Fitting a nanobody to a DUF2158 domain-containing protein

A protein surface that mixes nonpolar groups with hydroxyls and carboxylates poses a chemical problem: a binder must displace water from the former without leaving the latter short of partners. The site considered here, formed by strands and loops of a DUF2158 domain-containing protein from Armatimonadota, was such a surface.

Target sequence: MSDDQGVTPEIKVGDTVWLRTGGVPMTVERVYRATDGNLMVEATYFDGEKDHHGQFLAGDLEVRPRYGDED

Starting nanobody: QVQLVESGGGVVQPGRSLRLSCAASGSISNIIRMGWYRQAPGKQRELVASIIVSVGYTNYADSVKGRFTISRDNSKNTMYLQMNSLKPEDTAVYYCYARVLTYLSSDRAQLYKYWGQGTQVTVSS

Computed backbone of the complex, before any changes:
């Protein structure tokens, strides 16, 4: 049985991402591998009061198709 | 490298409107997000409105929702802030802001911040 359910498209700096649970779009600032091996994403978003800078597991995020794919 | 130049500020009476412009030049194809911040005397700078260029998503500070509108004219590489129903509390220096994707090498990129010099908006009777 394949266990690739939830495979995340490659996330790159500058991409627009959403939490899989919904919410506002965020802008990817950095992608890095944590010491524990997890692929992590730093992203920013504005909630109406403040800019927020958050860190997320890449697997918790959705990305739209890469912009080059839209041509 | 991106340059941002604001214009359109001035002195107006409460209840009136102003339209701010932010002209972008340089490596503008890599602009990912643009927006407006403002800073009143004695207060912290606050985000007023932003737009994610690729998807057109706009967001506003709660204090300006329903009164201010951010938009972009892609043909002129200019962003606008339409400010309606202005209040004395809107008095501030307004700054254009951009997040720009910059390639450090063929496979390494980073977002950099660019700011305009600011334009004064004064709402006073």
């Amino acid at each position: 049985m394949s266990d690739d359910q939830g495979v995340t498209p490659e996330i790159k700096v500058g991409d627009t991402v959403w939490l899989r649970t919904g919410g506002v779009p965020m802008t990817v600032e950095r992608v890095y591998r944590a010491t524990d091996g997890n692929l992590m994403v730093e992203a920013t978003y504005f909630d109406g009061e403040k800019d927020h800078h958050g860190q997320f597991l890449a697997g918790d995020l959705e990305v739209r198709p890469r912009y080059g794919d839209e041509d | 490298q991106v340059q941002l130049v604001e214009s359109g500020g001035g002195v107006v009476q409460p209840g009136r409107s102003l339209r701010l412009s932010c002209a972008a030049s340089g490596s503008i194809s890599n602009i990912i997000r643009m927006g407006w911040y403002r800073q009143a005397p004695g207060k912290q700078r606050e985000l007023v409105a932003s737009i994610i260029v690729s998807v057109g998503y706009t967001n506003y500070a709660d204090s300006v929702k329903g009164r201010f509108t951010i938009s972009r004219d892609n043909s002129k590489n200019t962003m606008y802030l339409q400010m309606n129903s202005l209040k004395p509390e809107d008095t501030a220096v307004y700054y254009c802001y951009a997040r720009v994707l910059t390639y450090l090498s063929s496979d390494r990129a980073q977002l950099y911040k660019y700011w305009g010099q600011g334009t004064q908006v004064t709402v006073s009777s």

All structures and binding effects described here were computed, not measured. Residues were numbered sequentially along each chain, not by an antibody scheme. Each candidate was made from, and compared with, the best design so far, called the parent sequence.

Candidate 1. After tyrosine 57 was changed to leucine and leucine 111 to arginine, predicted affinity decreased relative to the parent sequence. Binder Tyr57, in CDR2, had rested against target Val24 and Pro25, and Leu111, in CDR3, against target Gly14 and Glu29. The candidate could not be placed reliably, so disrupted packing was only a possible explanation. Neither change was kept.

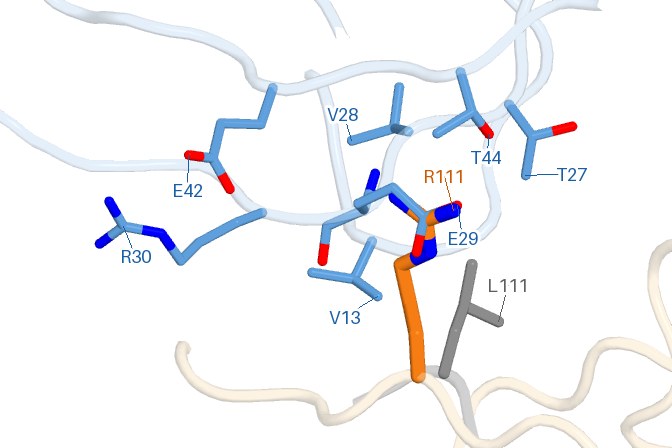
Leucine 111 (gray) to arginine (orange), overlaid on the parent pose, with target residues including Val13, Glu29 and Thr44 in blue. Each close-up shows one of several predicted models, with close polar atoms joined by dashes; some don't hold up in repeat predictions, and the text doesn't count them.

Candidate 2. When asparagine 59 to glycine and leucine 111 to lysine were modeled, the stability of the complex was essentially unaffected. Binder Lys111 formed a salt bridge with target Glu29, but Gly59 gave up a hydrogen bond to the backbone of target Phe46. The nanobody shifted, making some new contacts while losing framework hydrogen bonds to target Gly48 and Asp51. Gains and losses apparently cancelled, and the parent sequence stayed.

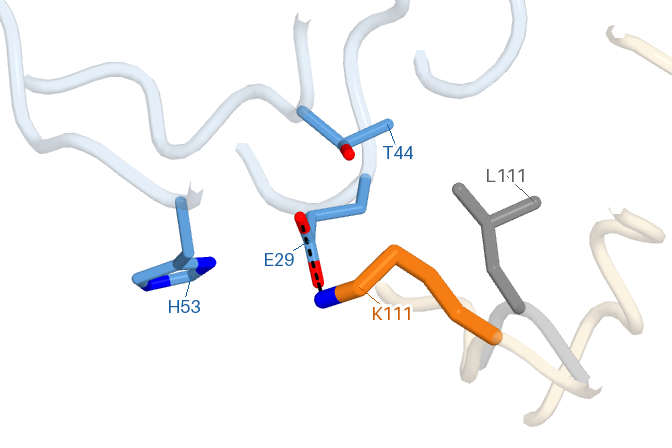
Leucine 111 to lysine, overlaid in the candidate's pose, with target Glu29, Thr44 and His53.

Candidate 3. For the variant with serine 54 to phenylalanine and leucine 111 to asparagine, computed affinity declined. Binder Ser54 had only grazed target Thr16 and Tyr67. A phenyl ring may have been too bulky there, or asparagine a poor substitute for leucine's nonpolar surface, but no dependable pose emerged to decide the matter. Both changes were dropped.

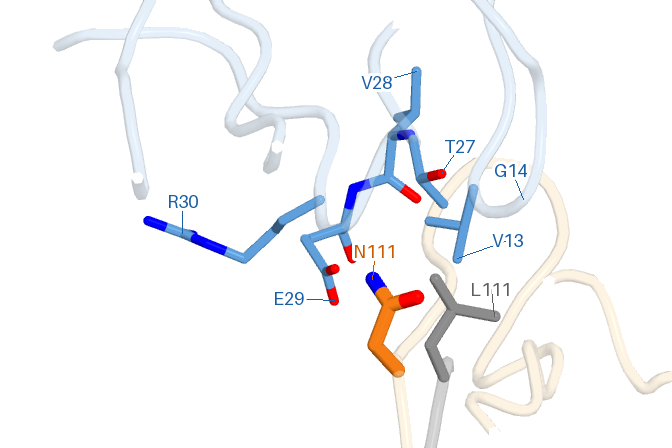
Leucine 111 to asparagine, overlaid on the parent pose near target Val13, Gly14 and Glu29.

Candidate 4. With isoleucine 32 changed to lysine and arginine 108 to tyrosine, the nanobody was predicted to bind much like the parent sequence. Binder Lys32, in CDR1, only brushed target Gly14, where isoleucine had packed, and position 108 made no lasting contact in either form. Elsewhere, binder Ser54 gained a hydrogen bond to target Thr16 and binder Val55 met target Trp18, perhaps compensating. The candidate was not adopted.

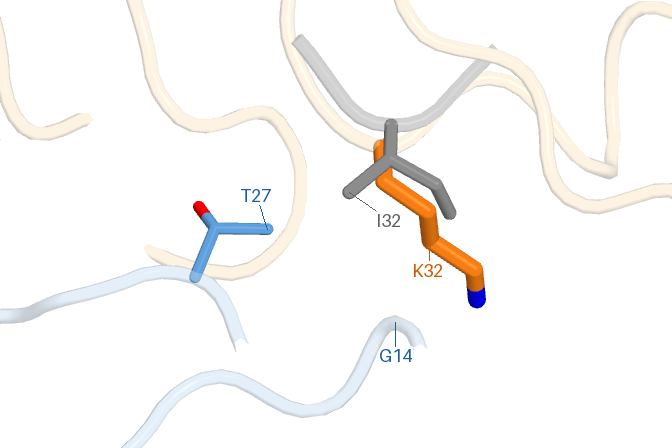
Isoleucine 32 to lysine, with target Gly14 and Thr27.

Candidate 5. Arginine 99 to glutamine and alanine 109 to tyrosine: predicted binding deteriorated. Binder Arg99 had formed a salt bridge with target Glu29, which neutral glutamine could not reproduce, while Ala109 had lain at the fringe of target Val13. Loss of the charge pair was a plausible cause, though the pose was uncertain and the larger tyrosine may have contributed. The parent sequence was retained.

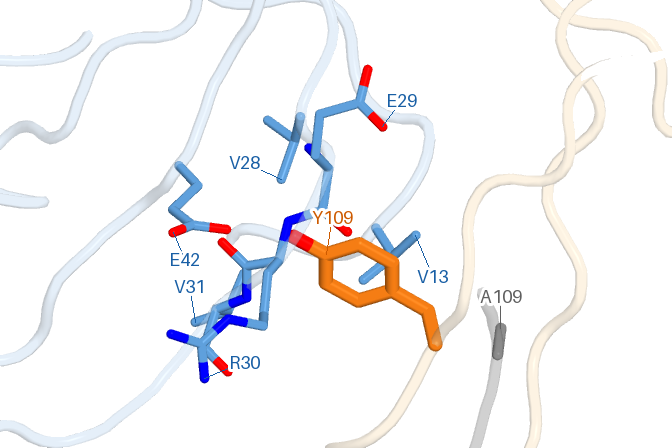
Alanine 109 to tyrosine, overlaid on the parent pose near target Val13, Glu29 and Arg30.

Candidate 6. Following isoleucine 32 to lysine and serine 50 to isoleucine, predicted affinity increased greatly. Binder Ser50 had made no steady contact, whereas Ile50 packed against target Phe46. Binder Leu47 also reached target Asp51 and binder Ser54 bonded to target Thr16, although binder Tyr37 lost its hydrogen bond and Asn59 its packing. Lys32 again only brushed target Gly14 and had brought no evident gain in candidate 4, so covering the aromatic ring with isoleucine was the likelier cause. Both changes entered the parent sequence.

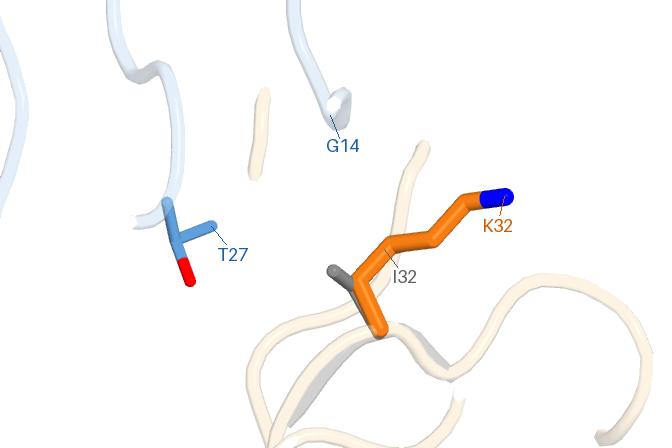
Isoleucine 32 to lysine, beside target Gly14 and Thr27.

Candidate 7. When arginine 33 to serine, serine 54 to glycine and valine 55 to tyrosine were modeled, the complex was destabilized. The salt bridge from binder Arg33 to target Asp51 vanished, and the nanobody took a different pose. There, Gly54 made a backbone hydrogen bond with target Tyr67, and Tyr55 spread over target Thr16, Trp18, Arg64 and Arg66. These contacts seemingly did not repay the lost charge pair, and the changes were discarded.

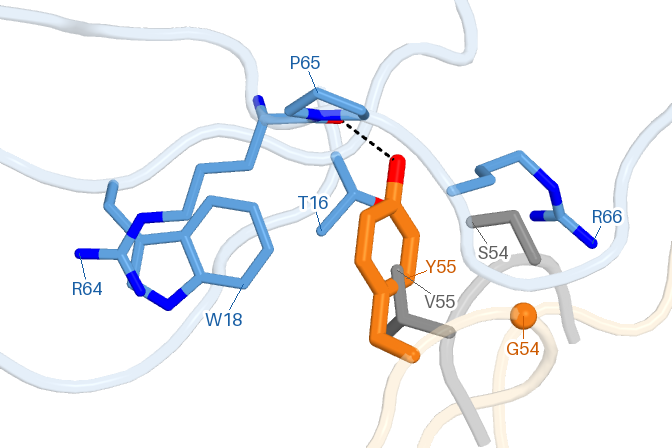
Valine 55 to tyrosine and serine 54 to glycine, with target Thr16, Trp18, Arg64 and Arg66.

Candidate 8. For the variant with arginine 33 to lysine, isoleucine 52 to leucine and leucine 101 to isoleucine, computed affinity declined. Binder Lys33 kept the positive charge but contacted target Thr27 and Thr44 instead of Asp51. Leu52 held target Pro25 but lost Thr16, and Ile101 scarcely reached target Val13, which leucine had covered. Reach and branching thus appeared to matter even among chemically similar residues. None was kept.

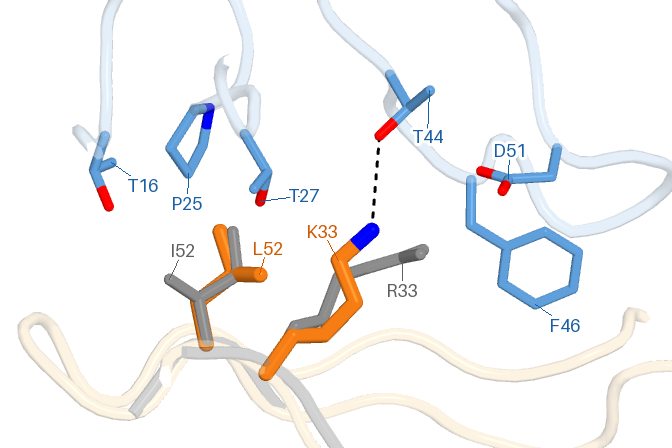
Arginine 33 to lysine and isoleucine 52 to leucine, with target Pro25, Thr27, Thr44 and Asp51.

Candidate 9. With arginine 33 changed to valine, isoleucine 50 to valine and alanine 109 to serine, the nanobody ended up a weaker predicted binder. Its Val50 still lay against target Phe46, and Ser109 remained marginal to target Val13. The clearest difference was at binder position 33, where packing on target Thr27 replaced the salt bridge to Asp51, probably a poor exchange. The parent sequence stood.

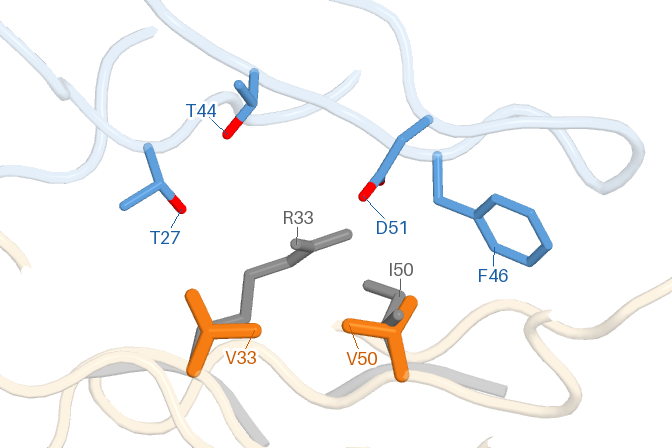
Arginine 33 to valine and isoleucine 50 to valine, with target Thr27, Phe46 and Asp51.

Candidate 10. Arginine 99 to lysine and glutamine 110 to glutamate: predicted binding improved. Binder Arg99 had paired with target Glu29 alone, whereas Lys99 bridged both Glu29 and Asp51 and hydrogen-bonded to target Thr44. Binder Arg33 also gained a bond to that threonine. Position 110 remained at the edge of target Val13, suggesting, without proving, that the benefit came from fitting lysine's compact ammonium group between the carboxylates. Both changes were carried forward.

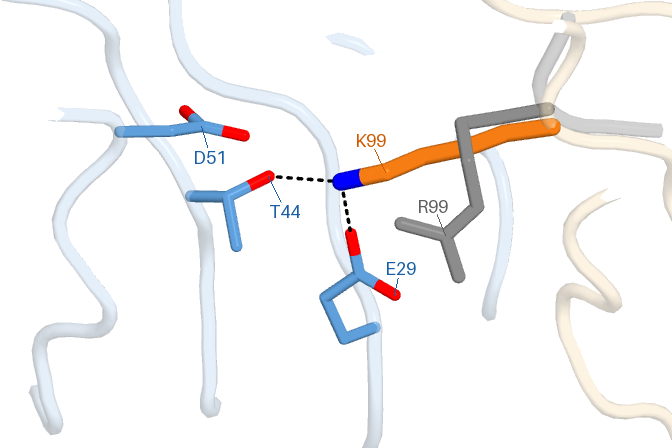
Arginine 99 to lysine, with target Glu29, Thr44 and Asp51.

Candidate 11. Following serine 54 to asparagine, asparagine 59 to serine and leucine 101 to glycine, predicted affinity decreased. Binder Asn54 and Ser59 preserved the hydrogen bonds to target Thr16 and the Phe46 backbone. Gly101, however, had no side chain to cover target Val13. Binder Leu111 also left target Gly14, and Arg33 lost its bond to target Thr44. Looser CDR3 packing was a reasonable explanation, and the candidate was set aside.

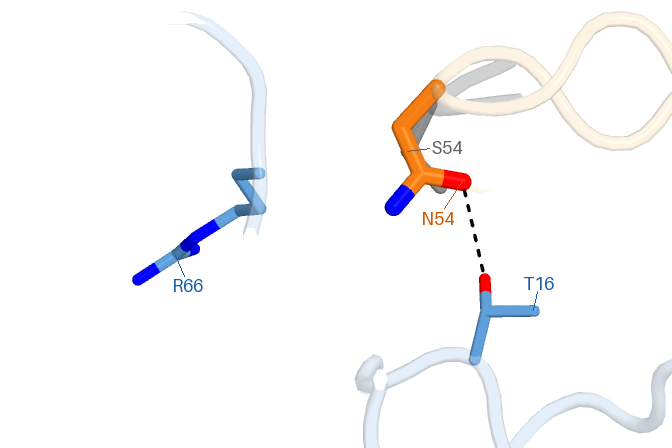
Serine 54 to asparagine, with target Thr16 and Arg66.

Candidate 12. When arginine 33 to serine, isoleucine 52 to glutamine and valine 55 to threonine were modeled, the complex was severely destabilized. Binder Arg33 had engaged target Thr44 and Asp51, while Ile52 and Val55 together had covered target Thr16 and Pro25. Neutral polar replacements presumably sacrificed both charge pairing and nonpolar burial, although no trustworthy pose was obtained. The changes were rejected.

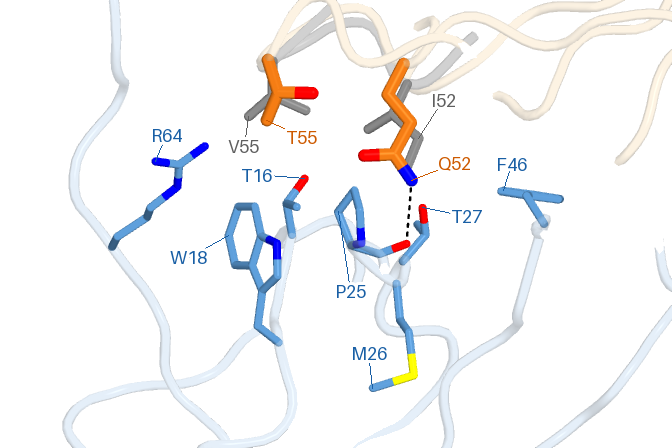
Isoleucine 52 to glutamine and valine 55 to threonine, with target Thr16, Trp18 and Pro25.

Candidate 13. For the variant with isoleucine 50 to serine and valine 55 to isoleucine, computed affinity declined sharply. Binder Ser50 hardly touched target Phe46, although binder Asn59 regained its packing there. Ile55 met target Trp18, Pro25 and Arg64 in place of Thr16, and binder Leu111 lost target Gly14. The result supported the reading of candidate 6, though the change at position 55 may have shared the blame. Neither was kept.

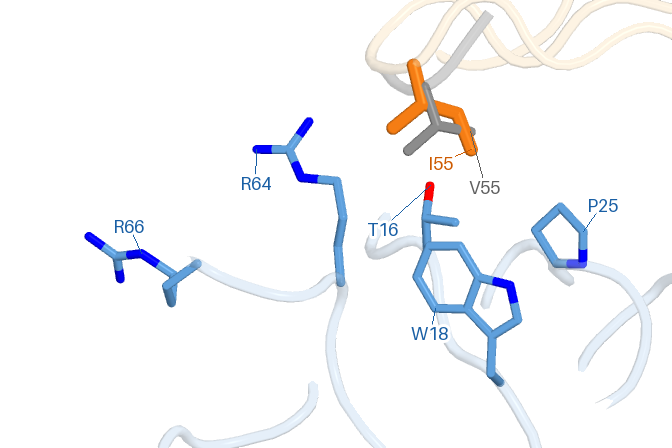
Valine 55 to isoleucine, with target Thr16, Trp18, Pro25 and Arg64.

Candidate 14. With arginine 33 changed to isoleucine, isoleucine 50 to leucine and alanine 109 to threonine, the nanobody was predicted to bind more weakly. Binder Leu50 maintained contact with target Phe46, and Thr109 stayed peripheral. Ile33, like valine before it, leaned on target Thr27 but offered nothing to Thr44 or Asp51, again pointing to the value of arginine's long, charged side chain. The parent sequence was unchanged.

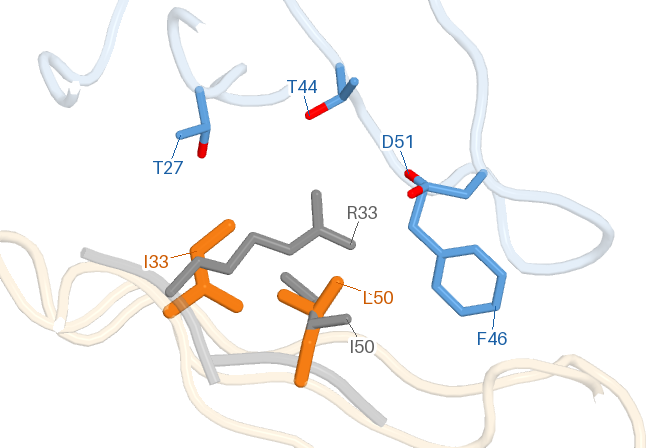
Arginine 33 to isoleucine and isoleucine 50 to leucine, with target Thr27, Thr44, Phe46 and Asp51.

Candidate 15. Lysine 32 to leucine, valine 55 to tyrosine and leucine 111 to tyrosine: predicted binding deteriorated greatly. Binder Lys32 had made little contact, but Val55 had fitted against target Thr16, and Leu111 against target Gly14 and Glu29. Aromatic rings may have been too large to preserve that fit, though without a reliable pose this remained conjecture. All were dropped.

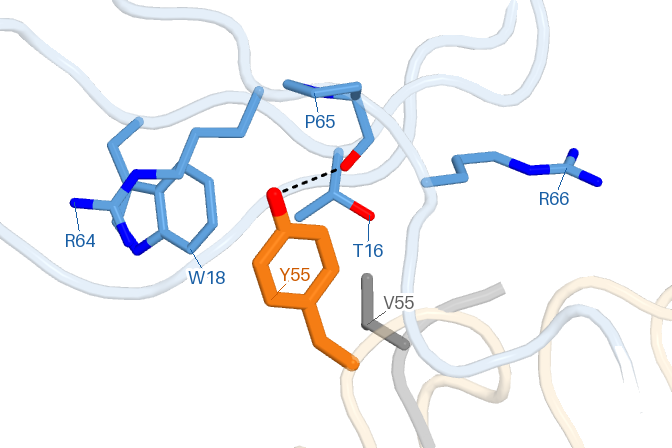
Valine 55 to tyrosine, with target Thr16, Trp18, Arg64 and Arg66.

Candidate 16. Following isoleucine 50 to phenylalanine, glycine 56 to tyrosine and leucine 111 to tryptophan, predicted affinity decreased steeply. Binder Phe50 still met target Phe46, Tyr56 found no steady partner, and Trp111 left target Gly14 to pack on Thr27 and hydrogen-bond to Glu29. The pose shifted, creating some contacts but breaking those of binder Arg33, Leu47 and Ile52 with target Thr44, Asp51 and Thr16, respectively. The added bulk probably displaced a better-fitting arrangement, and the candidate was discarded.

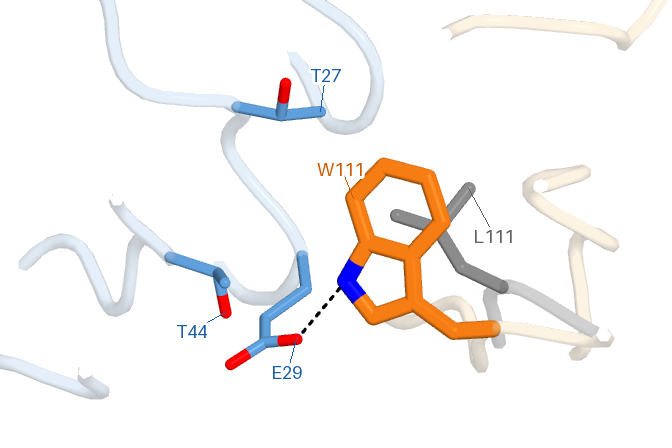
Leucine 111 to tryptophan, overlaid in the candidate's pose, with target Thr27, Glu29 and Thr44.

Candidate 17. When tyrosine 97 to valine, arginine 108 to valine and tyrosine 112 to glutamate were modeled, the complex was stabilized. None of these CDR3 positions held a steady contact with the target before or after, and binder Arg33 lost its hydrogen bond to target Thr44. The contacts therefore did not explain the gain. All three changes were kept.

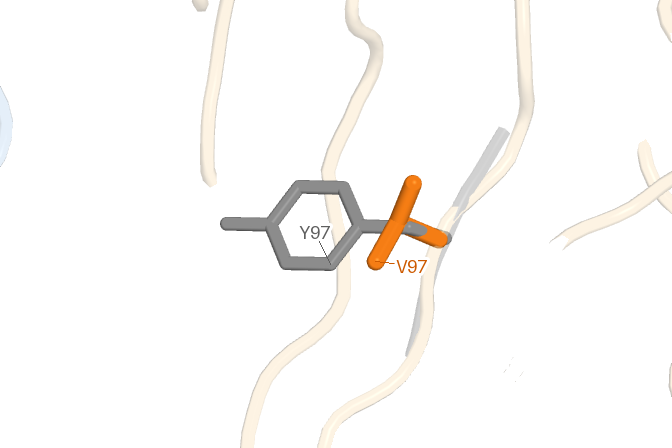
Tyrosine 97 to valine, with no target residue near enough to be drawn.

Candidate 17 was the best design overall, with a confidently modeled interface and far better predicted binding than the starting nanobody. It differed from the start by Lys32, Ile50, Val97, Lys99, Val108, Glu110 and Glu112.

Final sequence: QVQLVESGGGVVQPGRSLRLSCAASGSISNIKRMGWYRQAPGKQRELVAIIIVSVGYTNYADSVKGRFTISRDNSKNTMYLQMNSLKPEDTAVYYCVAKVLTYLSSDVAELEKYWGQGTQVTVSS

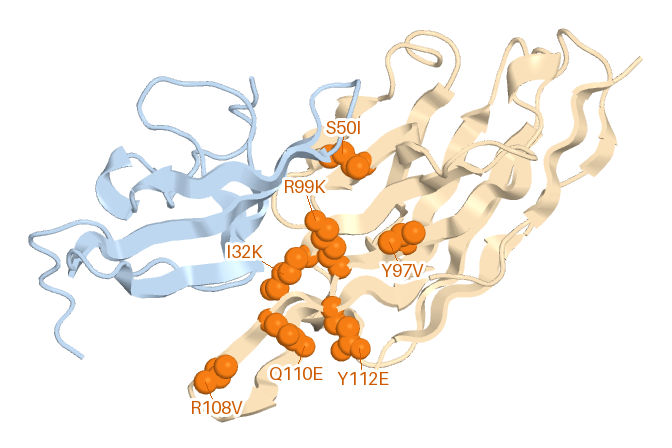
The whole final complex, with the target pale blue, the binder pale orange and side chains that differ from the start as orange spheres.

The predictions favored a binder that answered the target's carboxylates with well-placed positive charges: arginine at position 33 for target Asp51, and lysine at position 99 between target Glu29, Thr44 and Asp51. Around these they favored aliphatic side chains of moderate size, above all Ile50, which joined framework Leu47 on target Phe46. Binder Ile52, Val55 and the aromatic Tyr57 covered target Thr16, Val24 and Pro25, while binder Leu101 and Leu111 covered target Val13 and Gly14. Small polar residues at binder positions 54 and 59, and the backbone of Asp62, supplied hydrogen bonds.

Because the changes always came in groups, these preferences remained inferences. The predictions disfavored candidates that replaced binder Arg33, even with lysine, removed the charge at position 99, put polar residues at 50 or 52, stripped the side chain from 101, or introduced large aromatic rings at 50, 54 to 56, or 111.